# An antibody Fv against an Acidobacteriota antitoxin domain

The surface this antibody covered ran from the target's N-terminus across several short helices and their connecting loops, mixing hydrophobic patches with polar and charged side chains. The target was an antitoxin Xre/MbcA/ParS-like toxin-binding domain-containing protein from Acidobacteriota, possibly just one domain of it. Every structure and binding verdict here came from computation, and none from experiment.

Target sequence: MTSPAAVARLVPVIAHAVAVFGDEQKATHWLSTPLPLLDNRAPAELLVTDDGIELVERTLTRIEHNIPS

Starting Fv: VH: EVQLVESGGGLVQPGGSLRLSCAASGYTSVLDEAHWVRQAPGKGLEWVGMIDLNDGDTRFNPNFKDRFTISADTSKNTAYLQMNSLRAEDTAVYYCATTLLFLPYLLYWGQGTLVTVSS VL: DIQMTQSPSSLSASVGDRVTITCKSSQSIYNSFHGRNYLAWYQQKPGKAPKLLIYWASSLQSGVPSRFSGSGSGTDFTLTISSLQPEDFATYYCQQFQSNPLTFGQGTKVEIK

Numbering runs sequentially along each chain, not by an antibody scheme. Each candidate was built on the best design so far, called the template.

## 1. Heavy-chain S29A and V30A

Both mutations lay in CDR-H1, where S29 rested against target T2 and V30 against target L10 and L47. The pair was predicted to strengthen binding and became the template.

Heavy-chain A29 reached target A6 as well as T2, while A30 only grazed the target. Heavy-chain L100 now met target V48, and heavy-chain T28 hydrogen-bonded to the target's M1 backbone. Smaller side chains may have let the loop settle closer.

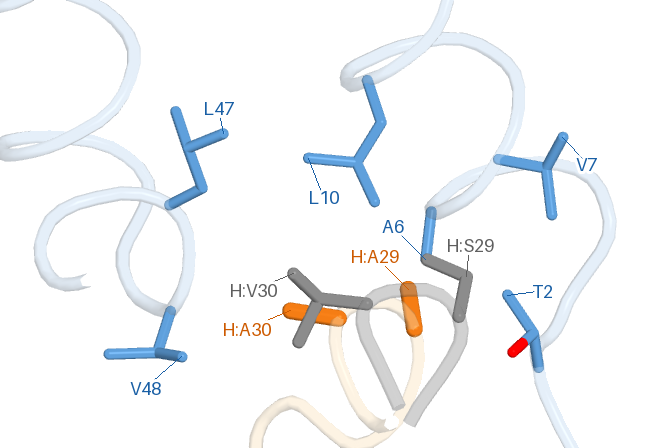
Heavy-chain S29A and V30A near target T2, A6, L10 and L47, with old side chains gray, new ones orange and the target blue. In every panel, a dashed line is a polar contact in that particular model; the description keeps to bonds found in a majority of the models.

## 2. Light-chain N31D and Y55R

N31 had no steady target contact, and Y55, a framework residue, lay against target P34. With N31D and Y55R, modelled association was favored over the template, and both were carried forward.

Light-chain R55 kept P34 and added a salt bridge to target E45 and a hydrogen bond to the target's N40 backbone. Around it, heavy-chain Y105 bonded to E45, light-chain L60 bonded to N40, and light-chain W56 met P34. D31 stayed clear of the target, so the long, positive arginine was the likelier contributor.

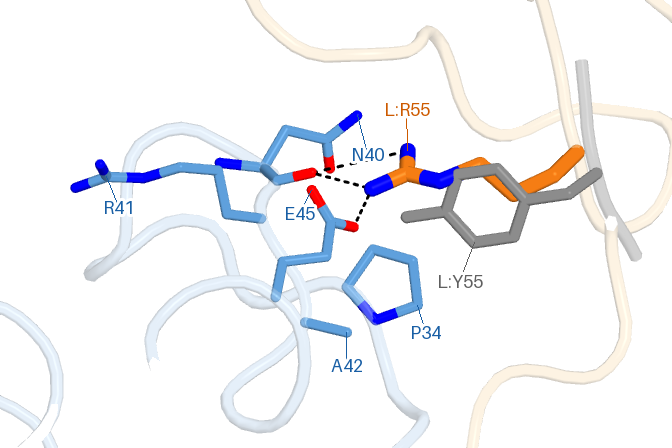
Light-chain Y55R with target P34, N40 and E45.

## 3. Light-chain R36L and W56F

R36, in CDR-L1, hydrogen-bonded to target S32, T33 and the H29 backbone. W56, in CDR-L2, bonded to the target's S32 backbone and leaned on P34. The variant's predicted affinity was far lower than the template's.

It could not be placed reliably on the target. Neither new side chain can donate a hydrogen bond, which probably left this polar stretch without partners.

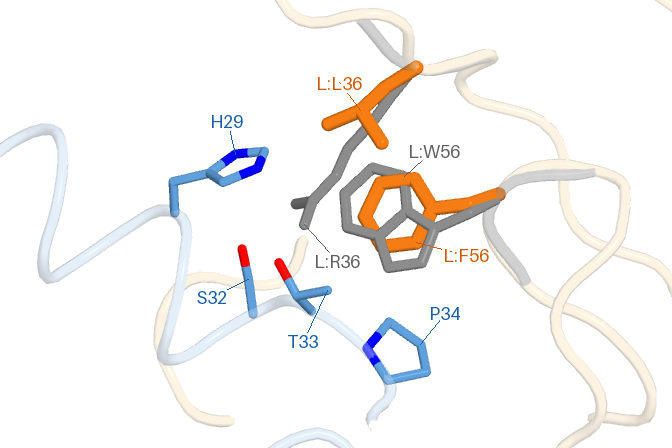
Light-chain R36L and W56F, overlaid on the template's pose, with target H29, S32, T33 and P34.

## 4. Light-chain F33W and R55Y

F33 touched target Q25, and R55 engaged target P34, N40 and E45. In the computation, F33W with R55Y weakened binding, so the template stood.

Light-chain W33 gained a hydrogen bond to Q25. Y55 still reached P34 and hydrogen-bonded to E45, but the salt bridge, the bonds to N40 and heavy-chain Y105's bond to E45 were gone. Those losses probably outweighed the gain.

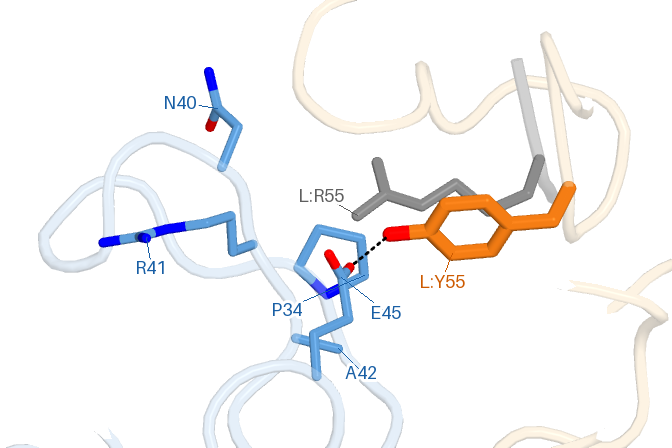
Light-chain R55Y beside target P34, N40 and E45.

## 5. Heavy-chain F102M and light-chain S59M

F102, in CDR-H3, sat among target I14, T28, L31 and A44, while S59 touched target P34. For the binder carrying both methionines, predicted association was disfavored relative to the template.

Heavy-chain M102 kept only T28 and L31, suggesting that a flexible chain filled this largely hydrophobic patch less well than a ring. Light-chain M59 still touched P34, but the neighboring L60 lost its bond to target N40, so either mutation could have contributed.

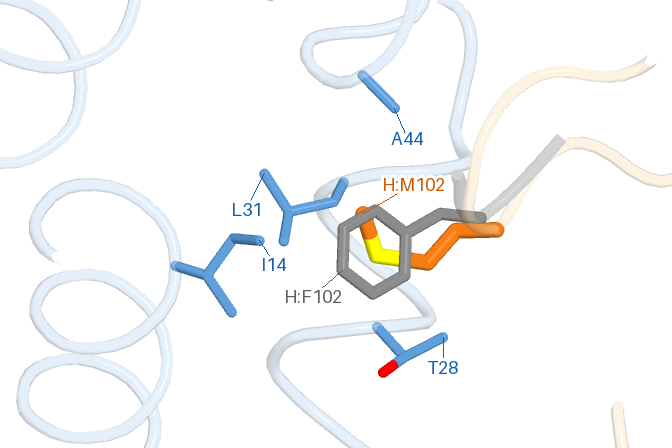
Heavy-chain F102M among target I14, T28, L31 and A44.

## 6. Light-chain R36L and L60N

R36 bonded to target H29, S32 and T33, and the L60 backbone to target N40. Computed affinity with R36L and L60N was lower than the template's.

The antibody shifted, leaving light-chain L36 against target A8 and V11 and N60 without a steady partner. Heavy-chain contacts with target A6, V48 and I53 were also lost. Together with candidate 3, this suggested that the arginine helped fix the orientation, though it was never changed alone.

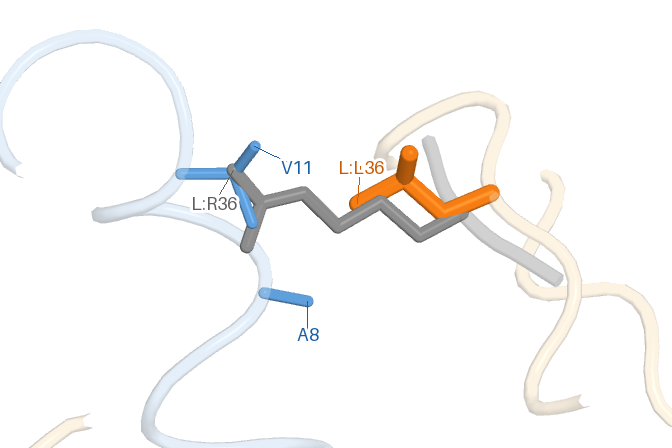
Light-chain R36L near target A8 and V11, with the old binder overlaid on the new pose.

## 7. Heavy-chain A29W and L107H

A29 nestled against target T2 and A6, and L107, in CDR-H3, only brushed target E45. Together, A29W and L107H were predicted to weaken binding greatly.

No dependable binding geometry emerged. Tryptophan was plausibly too large for the alanine's space, although the histidine could not be ruled out.

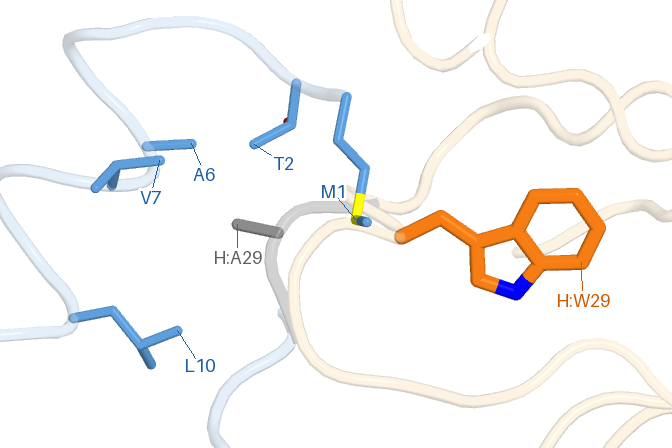
Heavy-chain A29W, overlaid on the template's pose, near target T2, A6 and L10.

## 8. Heavy-chain A29S and light-chain R55Y

These mutations restored starting residues where A29 touched target T2 and A6, and R55 engaged target P34, N40 and E45. Modelled association was less favorable than the template's.

Heavy-chain S29 kept only A6, and light-chain Y55 only P34. As in candidate 4, heavy-chain Y105 lost E45 and light-chain W56 lost P34. The repetition suggested that R55 also organized its neighbors.

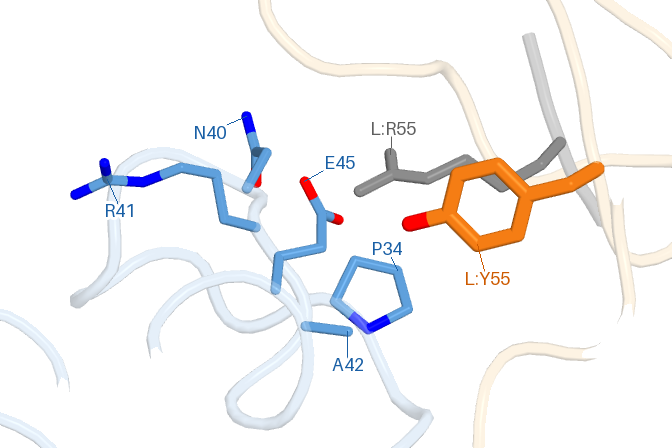
Light-chain R55Y near target P34, N40 and E45.

## 9. Heavy-chain T28D and Y108W

Both original residues were peripheral, T28 skimming target M1 and T2, and Y108 skimming target V48. Predicted affinity for this variant fell far below the template's.

Heavy-chain W108 made firmer contact with V48, while D28 only grazed target S3, A6 and V48. However, the antibody moved, and heavy-chain E1, Y27 and A29 lost contacts. Either the added charge or the larger ring might have displaced it.

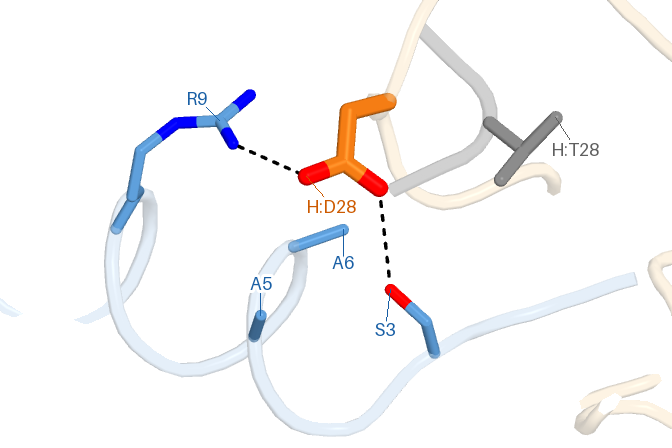
Heavy-chain T28D near target S3, A6 and R9, with the old binder overlaid on the new pose.

## 10. Heavy-chain N54P and Y105W

N54, in CDR-H2, was in marginal contact with target M1, and Y105, in CDR-H3, hydrogen-bonded to target E45. The computation gave much weaker binding with N54P and Y105W.

The complex could not be modelled convincingly. Tryptophan lacks the hydroxyl that suited E45, and proline restricts the backbone, so either was a plausible cause.

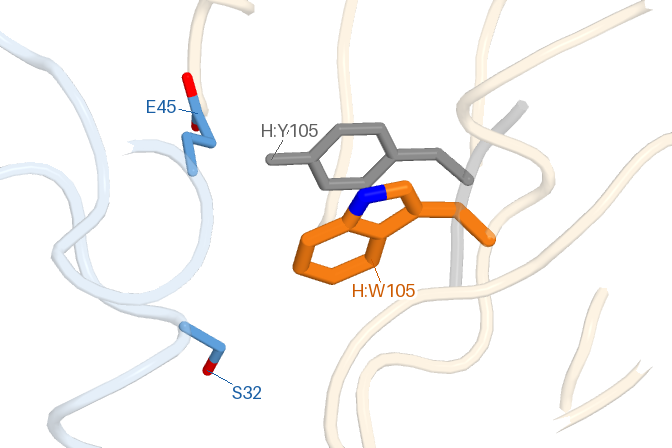
Heavy-chain Y105W with target S32 and E45.

## 11. Heavy-chain A29I and F102L

A29 lay against target T2 and A6, and F102 against target I14, T28, L31 and A44. With A29I and F102L, predicted association was strongly disfavored relative to the template.

The model offered no trustworthy placement. Both replacements were hydrophobic, so shape was the likelier problem, with isoleucine perhaps crowding one site and leucine underfilling the other.

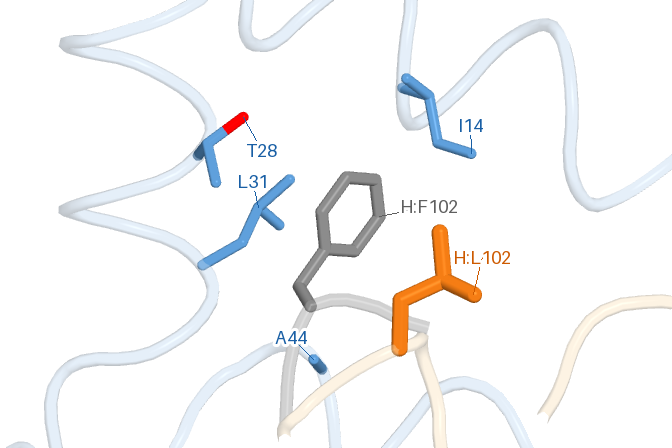
Heavy-chain F102L, overlaid on the template's pose, among target I14, T28, L31 and A44.

## 12. Heavy-chain Y27H and F102W

Y27, in CDR-H1, lay across target A6, L47, V48 and I53 and bonded to the A6 backbone. F102 occupied the patch around target I14 and L31. The variant's computed affinity was far lower than the template's.

Its position on the target was unresolved. Histidine offers less hydrophobic surface than tyrosine, and tryptophan may have overfilled the phenylalanine's site. Aromatic character alone did not seem sufficient.

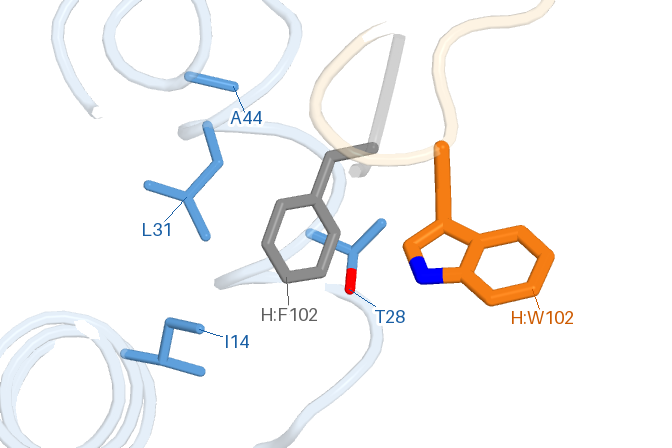
Heavy-chain F102W, overlaid on the template's pose, with target I14, T28, L31 and A44.

## 13. Heavy-chain Y27W and light-chain S59I

Y27 spanned target A6, L47, V48 and I53, and S59 touched target P34. Y27W with S59I was predicted to weaken binding, and the template was retained.

Heavy-chain W27 lay against target R9, V48, T49 and D50 and bonded to the V48 backbone, while heavy-chain E1 lost its own bond there. Light-chain I59 kept P34, but R55 lost it and W56 lost its bond to target S32. Each larger residue may have disturbed its neighbors.

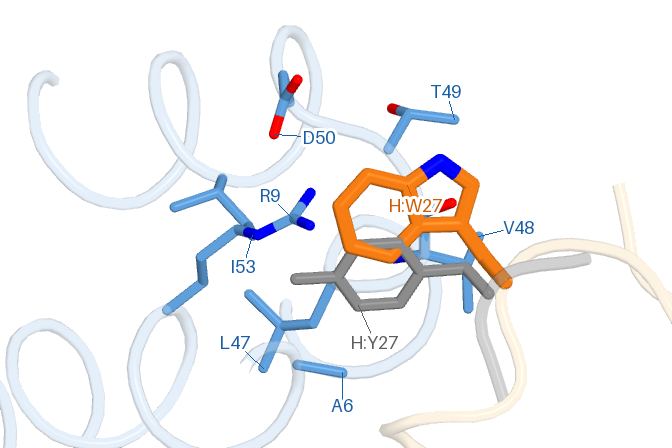
Heavy-chain Y27W with target R9, V48, T49 and D50.

## 14. Light-chain H34N and G35N

In CDR-L1, H34 just reached target H29, and G35 had no steady contact. With both changed to asparagine, modelled association was favored over the template, and this candidate replaced it.

Light-chain N34 still only brushed H29, and N35 remained free, so their contacts did not explain the gain. An effect on the loop carrying light-chain R36 was possible.

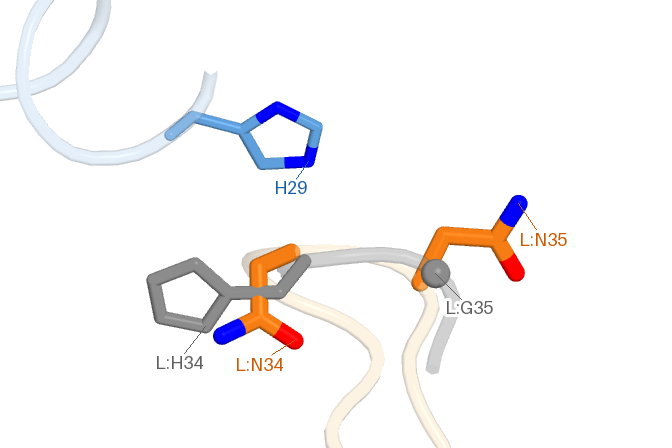
Light-chain H34N and G35N near target H29.

## 15. Heavy-chain N54S and D55N

Neither CDR-H2 residue held a steady contact with the target. Predicted affinity with N54S and D55N was similar to the template's, and they were not adopted.

The replacements made no lasting contact either, consistent with modest polar changes outside the interface.

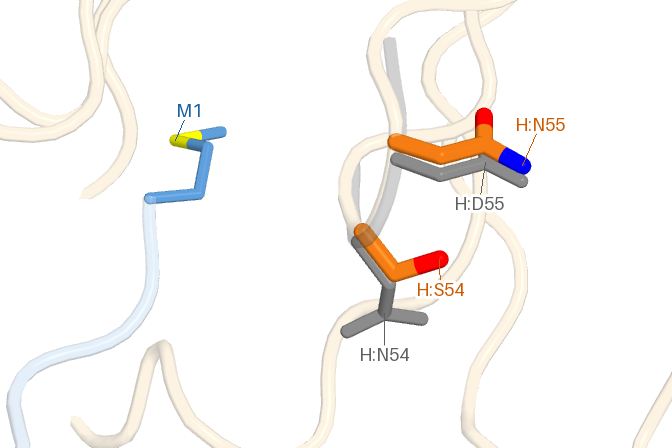
Heavy-chain N54S and D55N with target M1.

## 16. Heavy-chain D32S and light-chain Q61K

D32, in CDR-H1, had no steady target partner, while Q61, in CDR-L2, hydrogen-bonded to target E45. The pair was predicted to weaken binding greatly, leaving the template unchanged.

Neither new residue engaged the target, although lysine might have seemed a natural partner for E45. The antibody shifted, separating heavy-chain F102 from target I14 and light-chain S62 from target D39. Lysine may have been repelled by light-chain R55, or the aspartate may have supported its own loop.

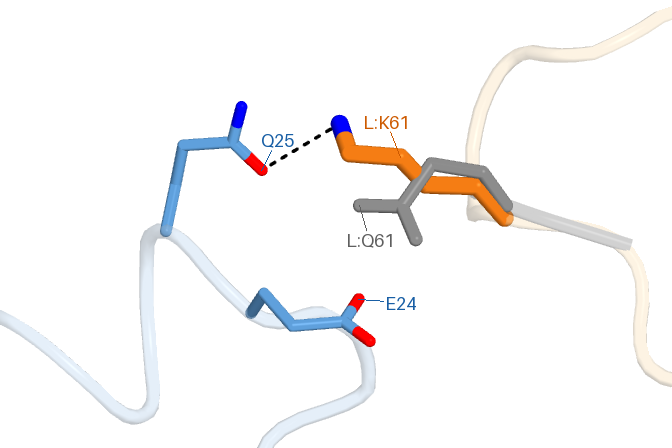
Light-chain Q61K with target E24 and Q25, the old binder overlaid on the new pose.

## The final design and the target's preferences

Candidate 14 was the best overall, combining heavy-chain S29A and V30A with light-chain N31D, H34N, G35N and Y55R. Its predicted binding was far better than the starting design's, with moderate confidence in the modelled interface.

Final Fv: VH: EVQLVESGGGLVQPGGSLRLSCAASGYTAALDEAHWVRQAPGKGLEWVGMIDLNDGDTRFNPNFKDRFTISADTSKNTAYLQMNSLRAEDTAVYYCATTLLFLPYLLYWGQGTLVTVSS VL: DIQMTQSPSSLSASVGDRVTITCKSSQSIYDSFNNRNYLAWYQQKPGKAPKLLIRWASSLQSGVPSRFSGSGSGTDFTLTISSLQPEDFATYYCQQFQSNPLTFGQGTKVEIK

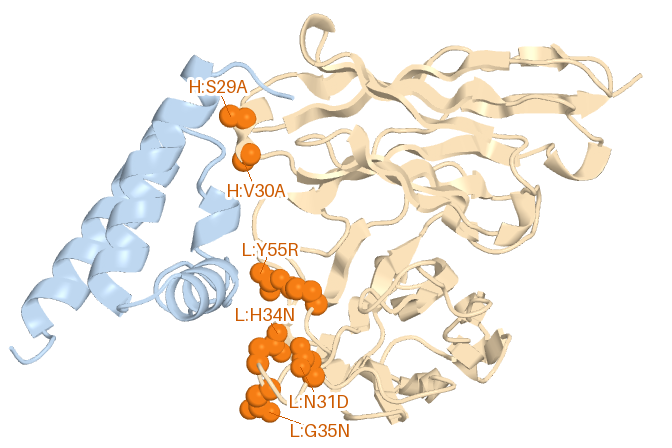
The final complex, with the target pale blue, the binder pale orange and side chains that differ from the start as orange spheres.

Because mutations came in pairs, individual preferences remained inferences. On the heavy chain, the predictions favored phenylalanine at 102 against target I14, T28, L31 and A44, tyrosine at 27 beside target V48, and small residues at 29 and 30 facing target A6 and L10.

Across the target's polar stretch, they favored hydrogen-bond donors: light-chain R36 and W56 around target S32, and light-chain R55 linking target N40 and E45, supported by heavy-chain Y105 and light-chain Q61.

They argued against bulk at heavy-chain 29 or light-chain 59, resizing the rings at heavy-chain 27 and 102, replacing the donors with nonpolar side chains, and assuming that another positive charge near target E45 would help.